Designing a minibinder for a uroporphyrinogen decarboxylase domain

The starting design was a 64-residue minibinder that lay with two of its strands paired against strands of the target, a uroporphyrinogen decarboxylase (URO-D) domain-containing protein from a Latescibacteria bacterium. Every structure and binding effect here came from computation, and none was measured.

Target sequence: MISPELIREFVIPGAKQLIDLVHSYGVKAIYHSCGAIRRVIPMLIEAGADAIHPIQAMASGMEPFGLKQDFGTSVSFCGGVDTQYLLPNGSSNEVKAAVRNLREIFPTGLIISPSHEVIQVDVSPASIKAMFDEAQETYNK

Starting binder sequence: MLMLFLEGKKGPYLVKIDEDKKTARIMPVLKVKDNYIPLPEEQVYVEFKDIRELLDFIKEEYIN

Predicted structure:
């Protein structure tokens, strides 16, 4: 298990160099993390990350409301509709409720997307449509 | 792990990078009020040797 001190010493300098490179192209950097990275978030903000992508909303220390409360004025957030259970197994209404909850917590700066890159065969088209329909609701009035 | 967000000449894009496979998915993004919605059905799949090569490609194809 990597301590925050080791992350600051051995991981953050490389992340900053990469973020600086991305910024030199006029592009924004989103840091995508696994597990309980809450203690690292301030380090990533200091390194210049424009947004943080939570991999799982239910991971310890990564609850959306807590992240908004502690860091919402310092960095944007990206994610995180659950790809492991909700998108494959949830009803359209359950998916829409999850999207609506994320938008209530992050009214600005949220990129609404699946939390993982496994979308092809296992996620139903209906779940994908529900995610996008709810995200577009206010656009349609 | 790194993802990219850019304002391209034809609108915003999200890039998801798989550093192990050296591949990226470049997706147009719909802006809805103050939130962004990627359009994965419109994504472009690319391979690259390193991040600088990917960024050069993005600059040439989507920004310039």
């Amino acid at each position: 298990m990597i301590s925050p001190e080791l992350i600051r010493e051995f991981v953050i300098p490389g992340a900053k160099q990469l973020i600086d490179l991305v910024h030199s192209y006029g592009v924004k950097a989103i840091y995508h993390s696994c597990g309980a990275i809450r203690r690292v978030i301030p380090m990533l903000i200091e390194a210049g990350a424009d947004a943080i992508h939570p991999i799982q909303a239910m991971a310890s220390g990564m609850e959306p409301f807590g992240l908004k409360q502690d860091f919402g004025t310092s960095v944007s957030f990206c994610g995180g509709v659950d790809t492991q259970y909700l998108l494959p197994n949830g009803s359209s209404n359950e998916v829409k409720a999850a999207v609506r909850n994320l938008r209530e917590i992050f009214p600005t700066g949220l990129i609404i997307s699946p939390s993982h890159e496994v979308i092809q065969v296992d996620v139903s088209p209906a779940s994908i449509k529900a995610m996008f329909d709810e995200a577009q609701e206010t656009y349609n009035k | 792990m790194l993802m990219l967000f850019l304002e391209g000449k034809k609108g915003p894009y999200l890039v998801k990078i798989d550093e192990d496979k050296k591949t990226a998915r470049i997706m147009p993004v719909l802006k809805v009020k103050d939130n962004y919605i990627p359009l994965p059905e419109e994504q472009v799949y690319v391979e690259f040797k390193d991040i600088r090569e990917l960024l050069d490609f993005i600059k040439e194809e989507y920004i310039n």

In the binder's first strand, Met1, Met3 and Phe5 made backbone hydrogen bonds to the target's His32, Ile30 and Lys28. In its fourth, Tyr36 paired with target Leu110 and Ile112. The binder's helix rested Leu55 against Leu21, Val22 and Tyr25 of a target helix. Each candidate carried mutations in the binder and was compared with the working design, the best one up to that point.

1. We begin with leucine in place of Met1 and arginine in place of Lys16. Predicted affinity was maintained, and the working design stayed as it was. Leucine kept both the backbone hydrogen bond and the contact with target His32, while position 16, on the second strand, only grazed the target with either side chain. Both mutations preserved the chemistry, which probably explains the tie.

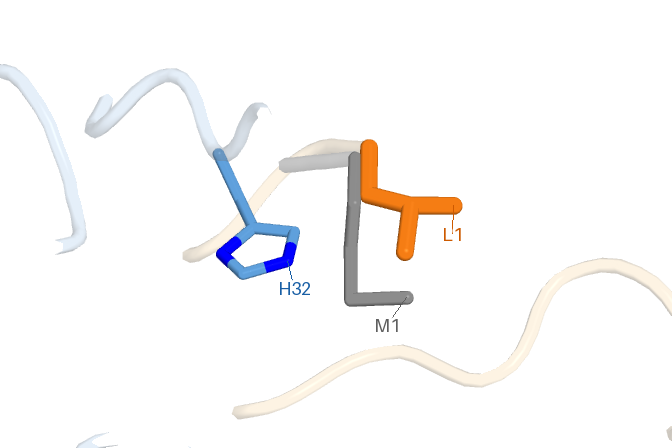
Leucine in place of Met1 beside target His32, with the old side chain gray, the new one orange and the target blue. Only one of the repeated predictions is pictured each time, with dashes for its possible hydrogen bonds; the discussion ignores those that don't recur across predictions.

2. With proline in place of Lys33 and glycine in place of Asp34, predicted affinity increased, and this became the working design. Loop position 33 moved from target Thr138 to Gln136. Position 34 lost its backbone hydrogen bond to target Gly109, but binder Asn35 gained one there and also touched Thr108. Proline restricts a backbone and glycine allows unusual angles, so together they may have made a turn that seated Asn35 better.

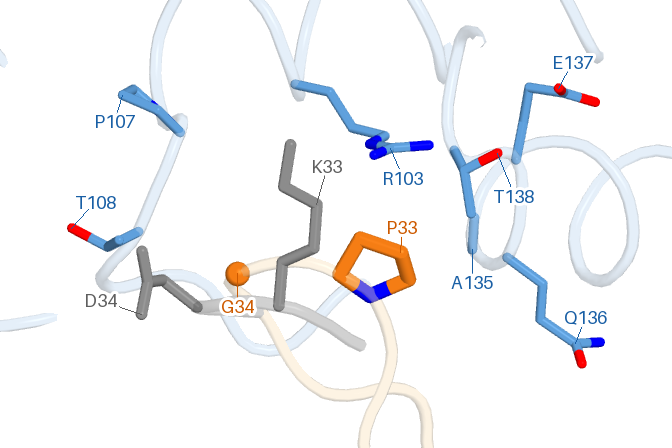
Proline in place of Lys33 and glycine in place of Asp34, with target Pro107, Thr108, Gln136 and Thr138.

3. Putting asparagine in place of Leu2, leucine in place of Lys16 and phenylalanine in place of Gly34 was predicted to compromise binding. Asparagine gave up leucine's hydrophobic contacts with target Leu18 and Ala29, and position 16 lost the hydrogen bond it had by now formed to the backbone of target Glu117. Phe34 bonded to target Gly109 through its backbone, but binder Met1 and Asn35 each lost a hydrogen bond. The losses apparently outweighed the gain.

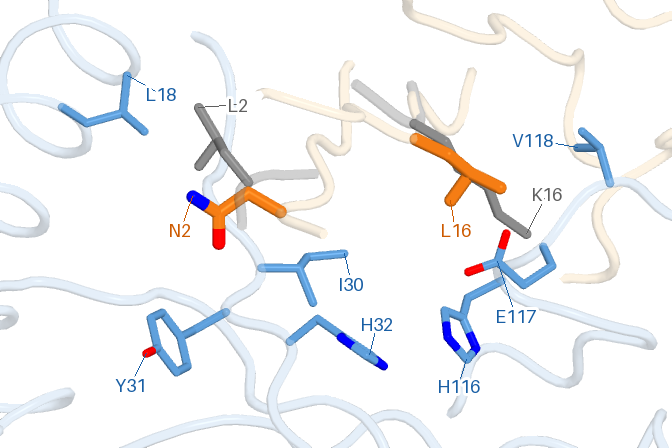
Asparagine in place of Leu2 and leucine in place of Lys16, with target Leu18, Ile30 and Glu117.

4. Next came phenylalanine in place of Leu2, arginine in place of Lys16 and lysine in place of Leu55. Predicted affinity worsened sharply, and the binder could not be placed reliably, leaving no new contacts to read. Arg16 had been tolerated earlier, so suspicion fell on the larger ring near target Leu18 and on the charge where Leu55 had covered target Leu21, Val22 and Tyr25.

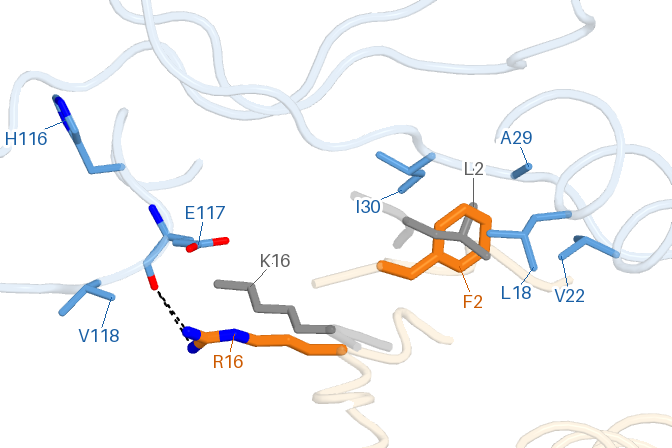
Phenylalanine in place of Leu2 and arginine in place of Lys16, with target Leu18, Ala29 and Glu117.

5. This candidate had arginine in place of Leu4, lysine in place of Arg25 and tyrosine in place of Leu39, and its computed affinity fell far below the working design's. Leu4 had lain against target Val22 and Val27; arginine reached only Val22, which binder Leu55 no longer touched. Loop position 39 still met target Phe132, and binder position 25 had no lasting contact either way. A charge beside the two valines was the likeliest cause.

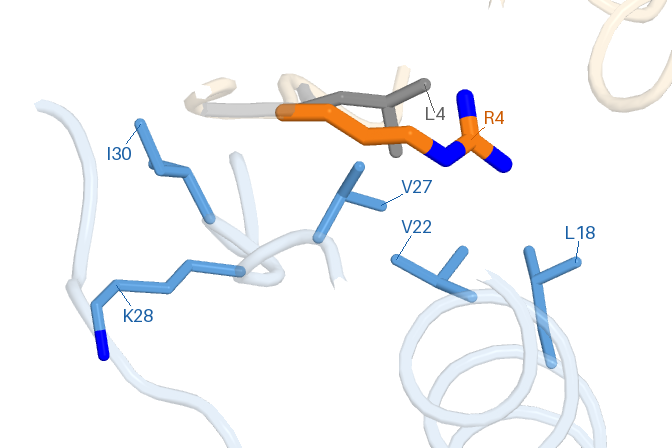
Arginine in place of Leu4, with target Val22 and Val27.

6. With histidine in place of Lys16, tyrosine in place of Pro33 and serine in place of Leu55, binding would probably have been severely compromised. No trustworthy bound arrangement emerged. The original residues had touched target Glu117, Gln136 and the helix around Val22, respectively. Small, polar serine could hardly cover that hydrophobic helix face as leucine had, though the other mutations may have shared the blame.

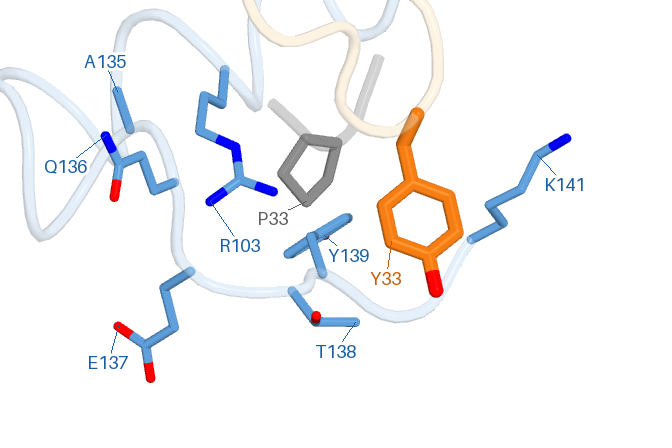
Tyrosine in place of Pro33, with target Gln136, Thr138 and Tyr139.

7. Then came isoleucine in place of Met3, valine in place of Asp56 and glutamate in place of Lys59. Predicted affinity worsened. Isoleucine kept methionine's contacts with target Ile30 and His53. Both helix positions still touched target Tyr25, but valine could not make aspartate's hydrogen bond to it. That loss may have mattered, as may the contacts that binder Phe5 and Asn35 lost with target Ile111 and Thr108.

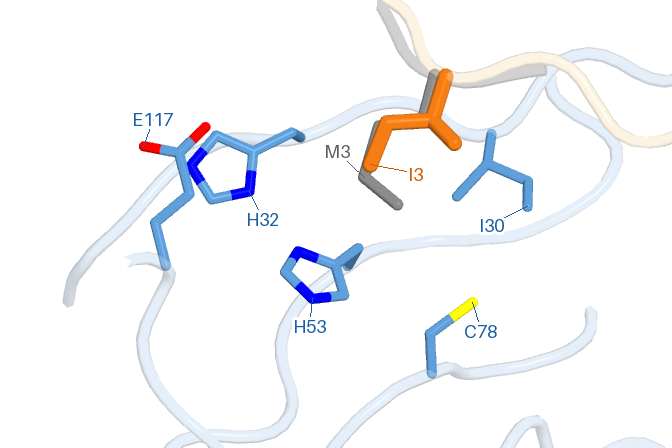
Isoleucine in place of Met3, with target Ile30, His32 and His53.

8. With glutamine in place of Leu4 and leucine in place of Phe5, modelled affinity decreased steeply. Polar glutamine left target Val22 and Val27, while Leu5 lost phenylalanine's backbone hydrogen bond to target Lys28 and its contact with Ile111. This end of the first strand seemed to have loosened, perhaps because its pairing depended on well-fitted hydrophobic side chains.

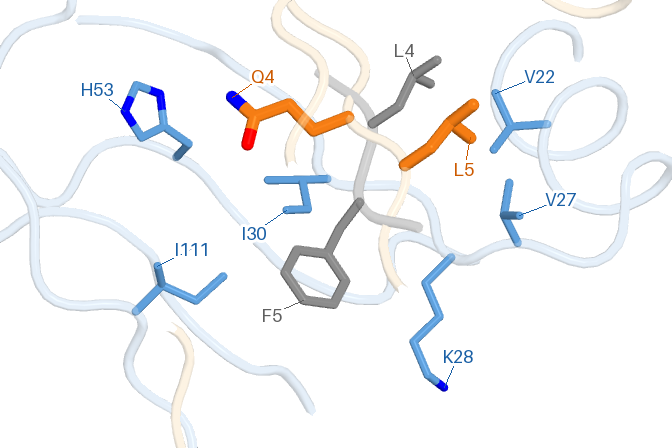
Glutamine in place of Leu4 and leucine in place of Phe5, with target Val22, Val27, Lys28 and Ile111.

9. Putting leucine in place of Ile37, valine in place of Pro38 and phenylalanine in place of Pro40 was predicted to improve binding, and all three were carried into the working design. Leu37 kept target Ile112 and Phe132 and traded Met131 for Ala135. Val38 had the backbone NH that proline lacks, and gained a hydrogen bond to target Ile112. Where Pro40 had skimmed the surface, phenylalanine settled against target Pro114, Ile128, Met131 and Phe132, and binder Glu41 also reached Ile128. Longer strand pairing and a covered hydrophobic patch plausibly both helped, but no mutation was tested alone.

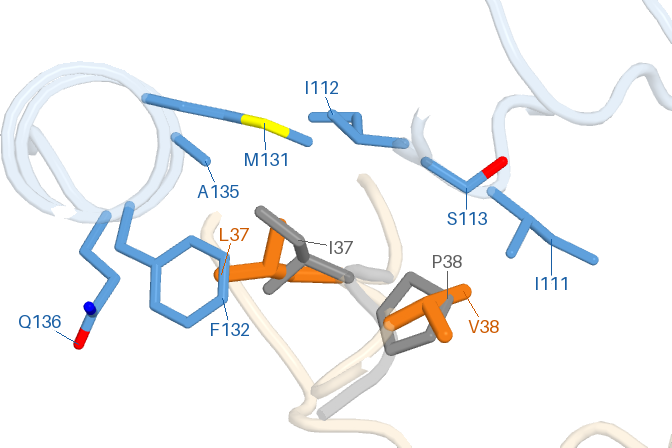
Leucine in place of Ile37 and valine in place of Pro38, with target Ile112, Ser113, Phe132 and Ala135.

10. Next were serine in place of Asn35 and methionine in place of Leu55. Predicted affinity worsened greatly. Asn35 had hydrogen-bonded to the target backbone at Phe106, Gly109 and Leu110; the shorter serine touched Leu110 and Ile112 but made none of those bonds. Methionine, although hydrophobic, slid from target Leu21 toward Val27, suggesting that shape also mattered on this helix.

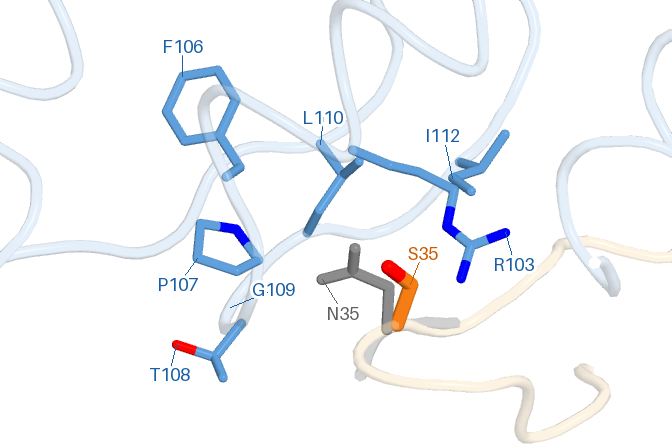
Serine in place of Asn35, with target Phe106, Gly109, Leu110 and Ile112.

11. With phenylalanine in place of Met1 and valine in place of Leu2, computed affinity decreased relative to the working design. Phe1 held target His32 as methionine had, and Val2 made firmer contact with target Leu18. These local contacts did not explain the decline. Farther away, binder Phe40 lost target Ile128, Met131 and Phe132, which may have been the cost.

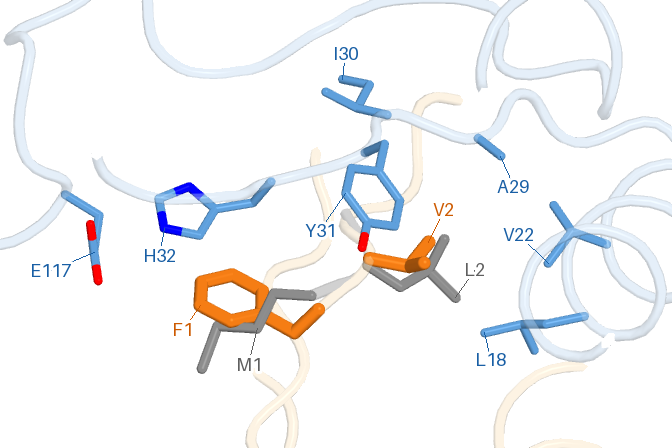
Phenylalanine in place of Met1 and valine in place of Leu2, with target Leu18 and His32.

12. With tyrosine in place of both Leu4 and Phe5, and isoleucine in place of Glu41, binding would probably have been compromised. Tyr4 still met target Val22 and Val27. Tyr5 kept its backbone bond to target Lys28 but lost Ile30 and Ile111, perhaps because its hydroxyl suited them poorly. Ile41 left target Ile128, and neighboring binder Phe40 lost Ile128 and Met131, so both ends of the interface had changed.

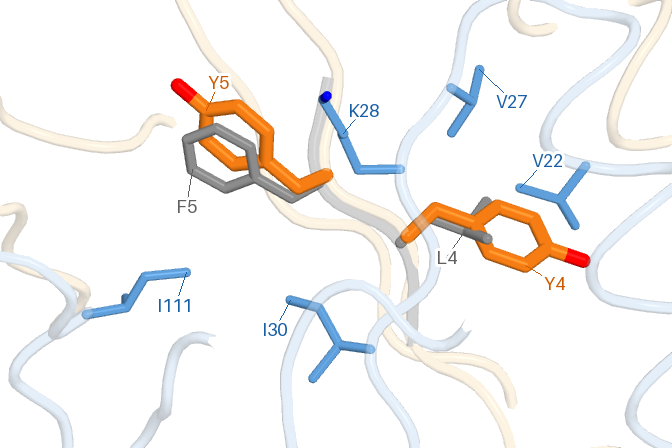
Tyrosine in place of Leu4 and of Phe5, with target Val22, Val27, Ile30 and Ile111.

13. Now came isoleucine in place of Leu2, valine in place of Leu14 and glutamate in place of Asp56. Predicted affinity was about the same, so none was kept. Ile2 nestled against target Leu18 and Tyr31, where leucine's contacts had become faint. Position 14, on the second strand, stayed marginal. Glutamate retained the hydrogen bond to target Tyr25, suggesting that either acid could serve.

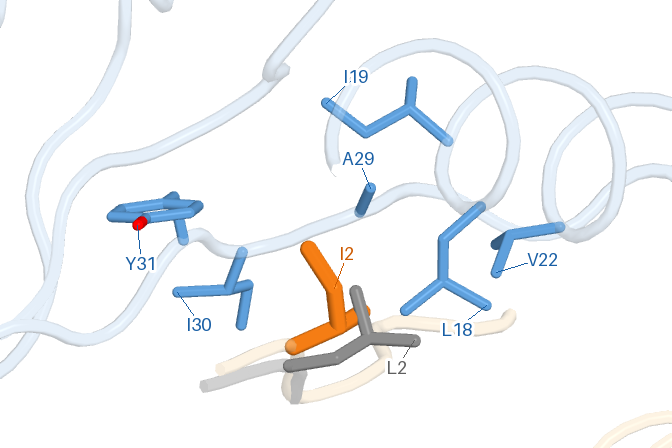
Isoleucine in place of Leu2, with target Leu18 and Tyr31.

14. This candidate combined isoleucine in place of Leu2 with serine in place of Asn35, and predicted affinity decreased. Ile2 repeated its contacts with target Leu18 and Tyr31, and serine again lost asparagine's hydrogen bonds to the target backbone. Since Ile2 had just appeared in a tie, serine was the probable cause. The steeper fall in candidate 10 then hinted that Met55 had carried its own cost.

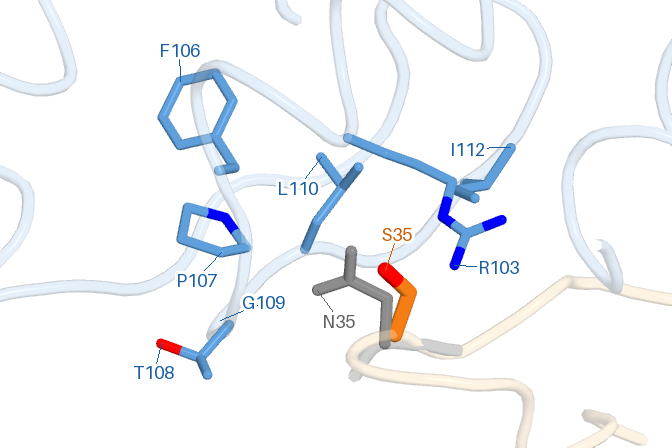
Serine in place of Asn35, with target Phe106, Thr108, Gly109 and Leu110.

15. Putting tyrosine in place of Pro33, glutamate in place of Gly34 and threonine in place of Leu37 was expected to weaken binding. Position 33 moved from target Gln136 back to Thr138, and Glu34 touched Thr108, resembling the starting loop. The smaller, more polar threonine kept target Ala135 but lost Ile112 and Phe132. Either the altered turn or the thinner hydrophobic contact could have been responsible.

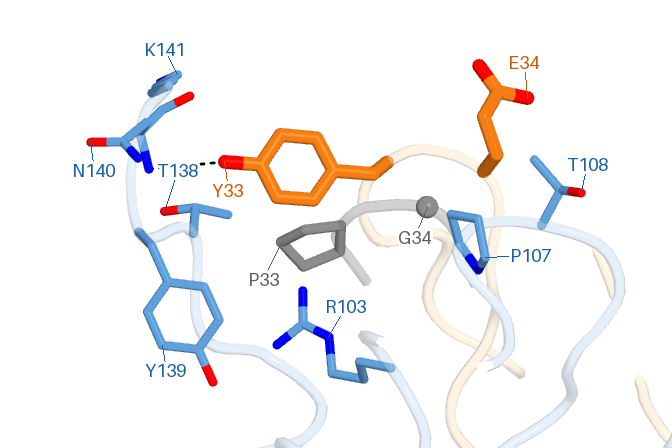
Tyrosine in place of Pro33 and glutamate in place of Gly34, with target Thr108 and Thr138.

16. Then came arginine in place of Met3, glutamate in place of Pro33 and proline in place of Leu37. Predicted affinity worsened markedly. Arginine gained a hydrogen bond to target His53 and a salt bridge to Glu117, but its side chain left Ile30. Glu33 moved from target Gln136 to Tyr139, Pro37 only brushed Phe132, and the whole binder shifted. Proline may have distorted the fourth strand, and the new polar contacts did not rescue the candidate.

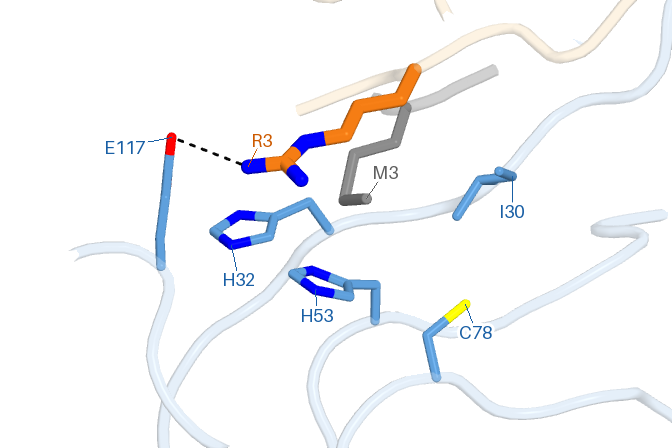
Arginine in place of Met3, with target Ile30, His53 and Glu117.

The best design overall was candidate 9, carrying Pro33, Gly34, Leu37, Val38 and Phe40. It was predicted to bind far better than the start, with a confidently modelled interface in which the binder's unchanged Arg25 also formed a salt bridge to target Glu117.

Final binder sequence: MLMLFLEGKKGPYLVKIDEDKKTARIMPVLKVPGNYLVLFEEQVYVEFKDIRELLDFIKEEYIN

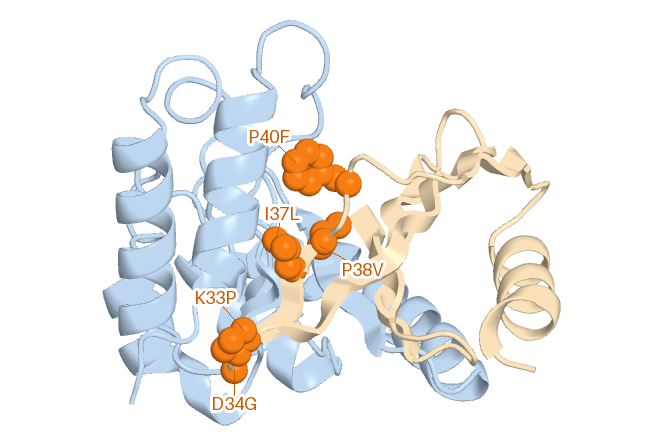
The final complex, with the target pale blue, the binder pale orange and the side chains that differ from the start as orange spheres.

So what did this target want? Mutations always came in groups, so single-position preferences remain inferences. The predictions favored backbone pairing with both target strands, through binder positions 1, 3 and 5 and through 36 and 38. They favored hydrophobic side chains fitted to each patch: Leu4 and Leu55 on the target surface around Val22, Met3 and Phe5 by target Ile30, and Leu37 and Phe40 around target Phe132. They also favored a proline-glycine turn leading into Asn35, whose amide could reach the target backbone, and an acid at binder position 56 facing target Tyr25. The changes to avoid, on these predictions, were polar or charged residues on the hydrophobic patches, tyrosine at position 5, serine at 35, proline at 37, and any of the tested replacements for Leu55.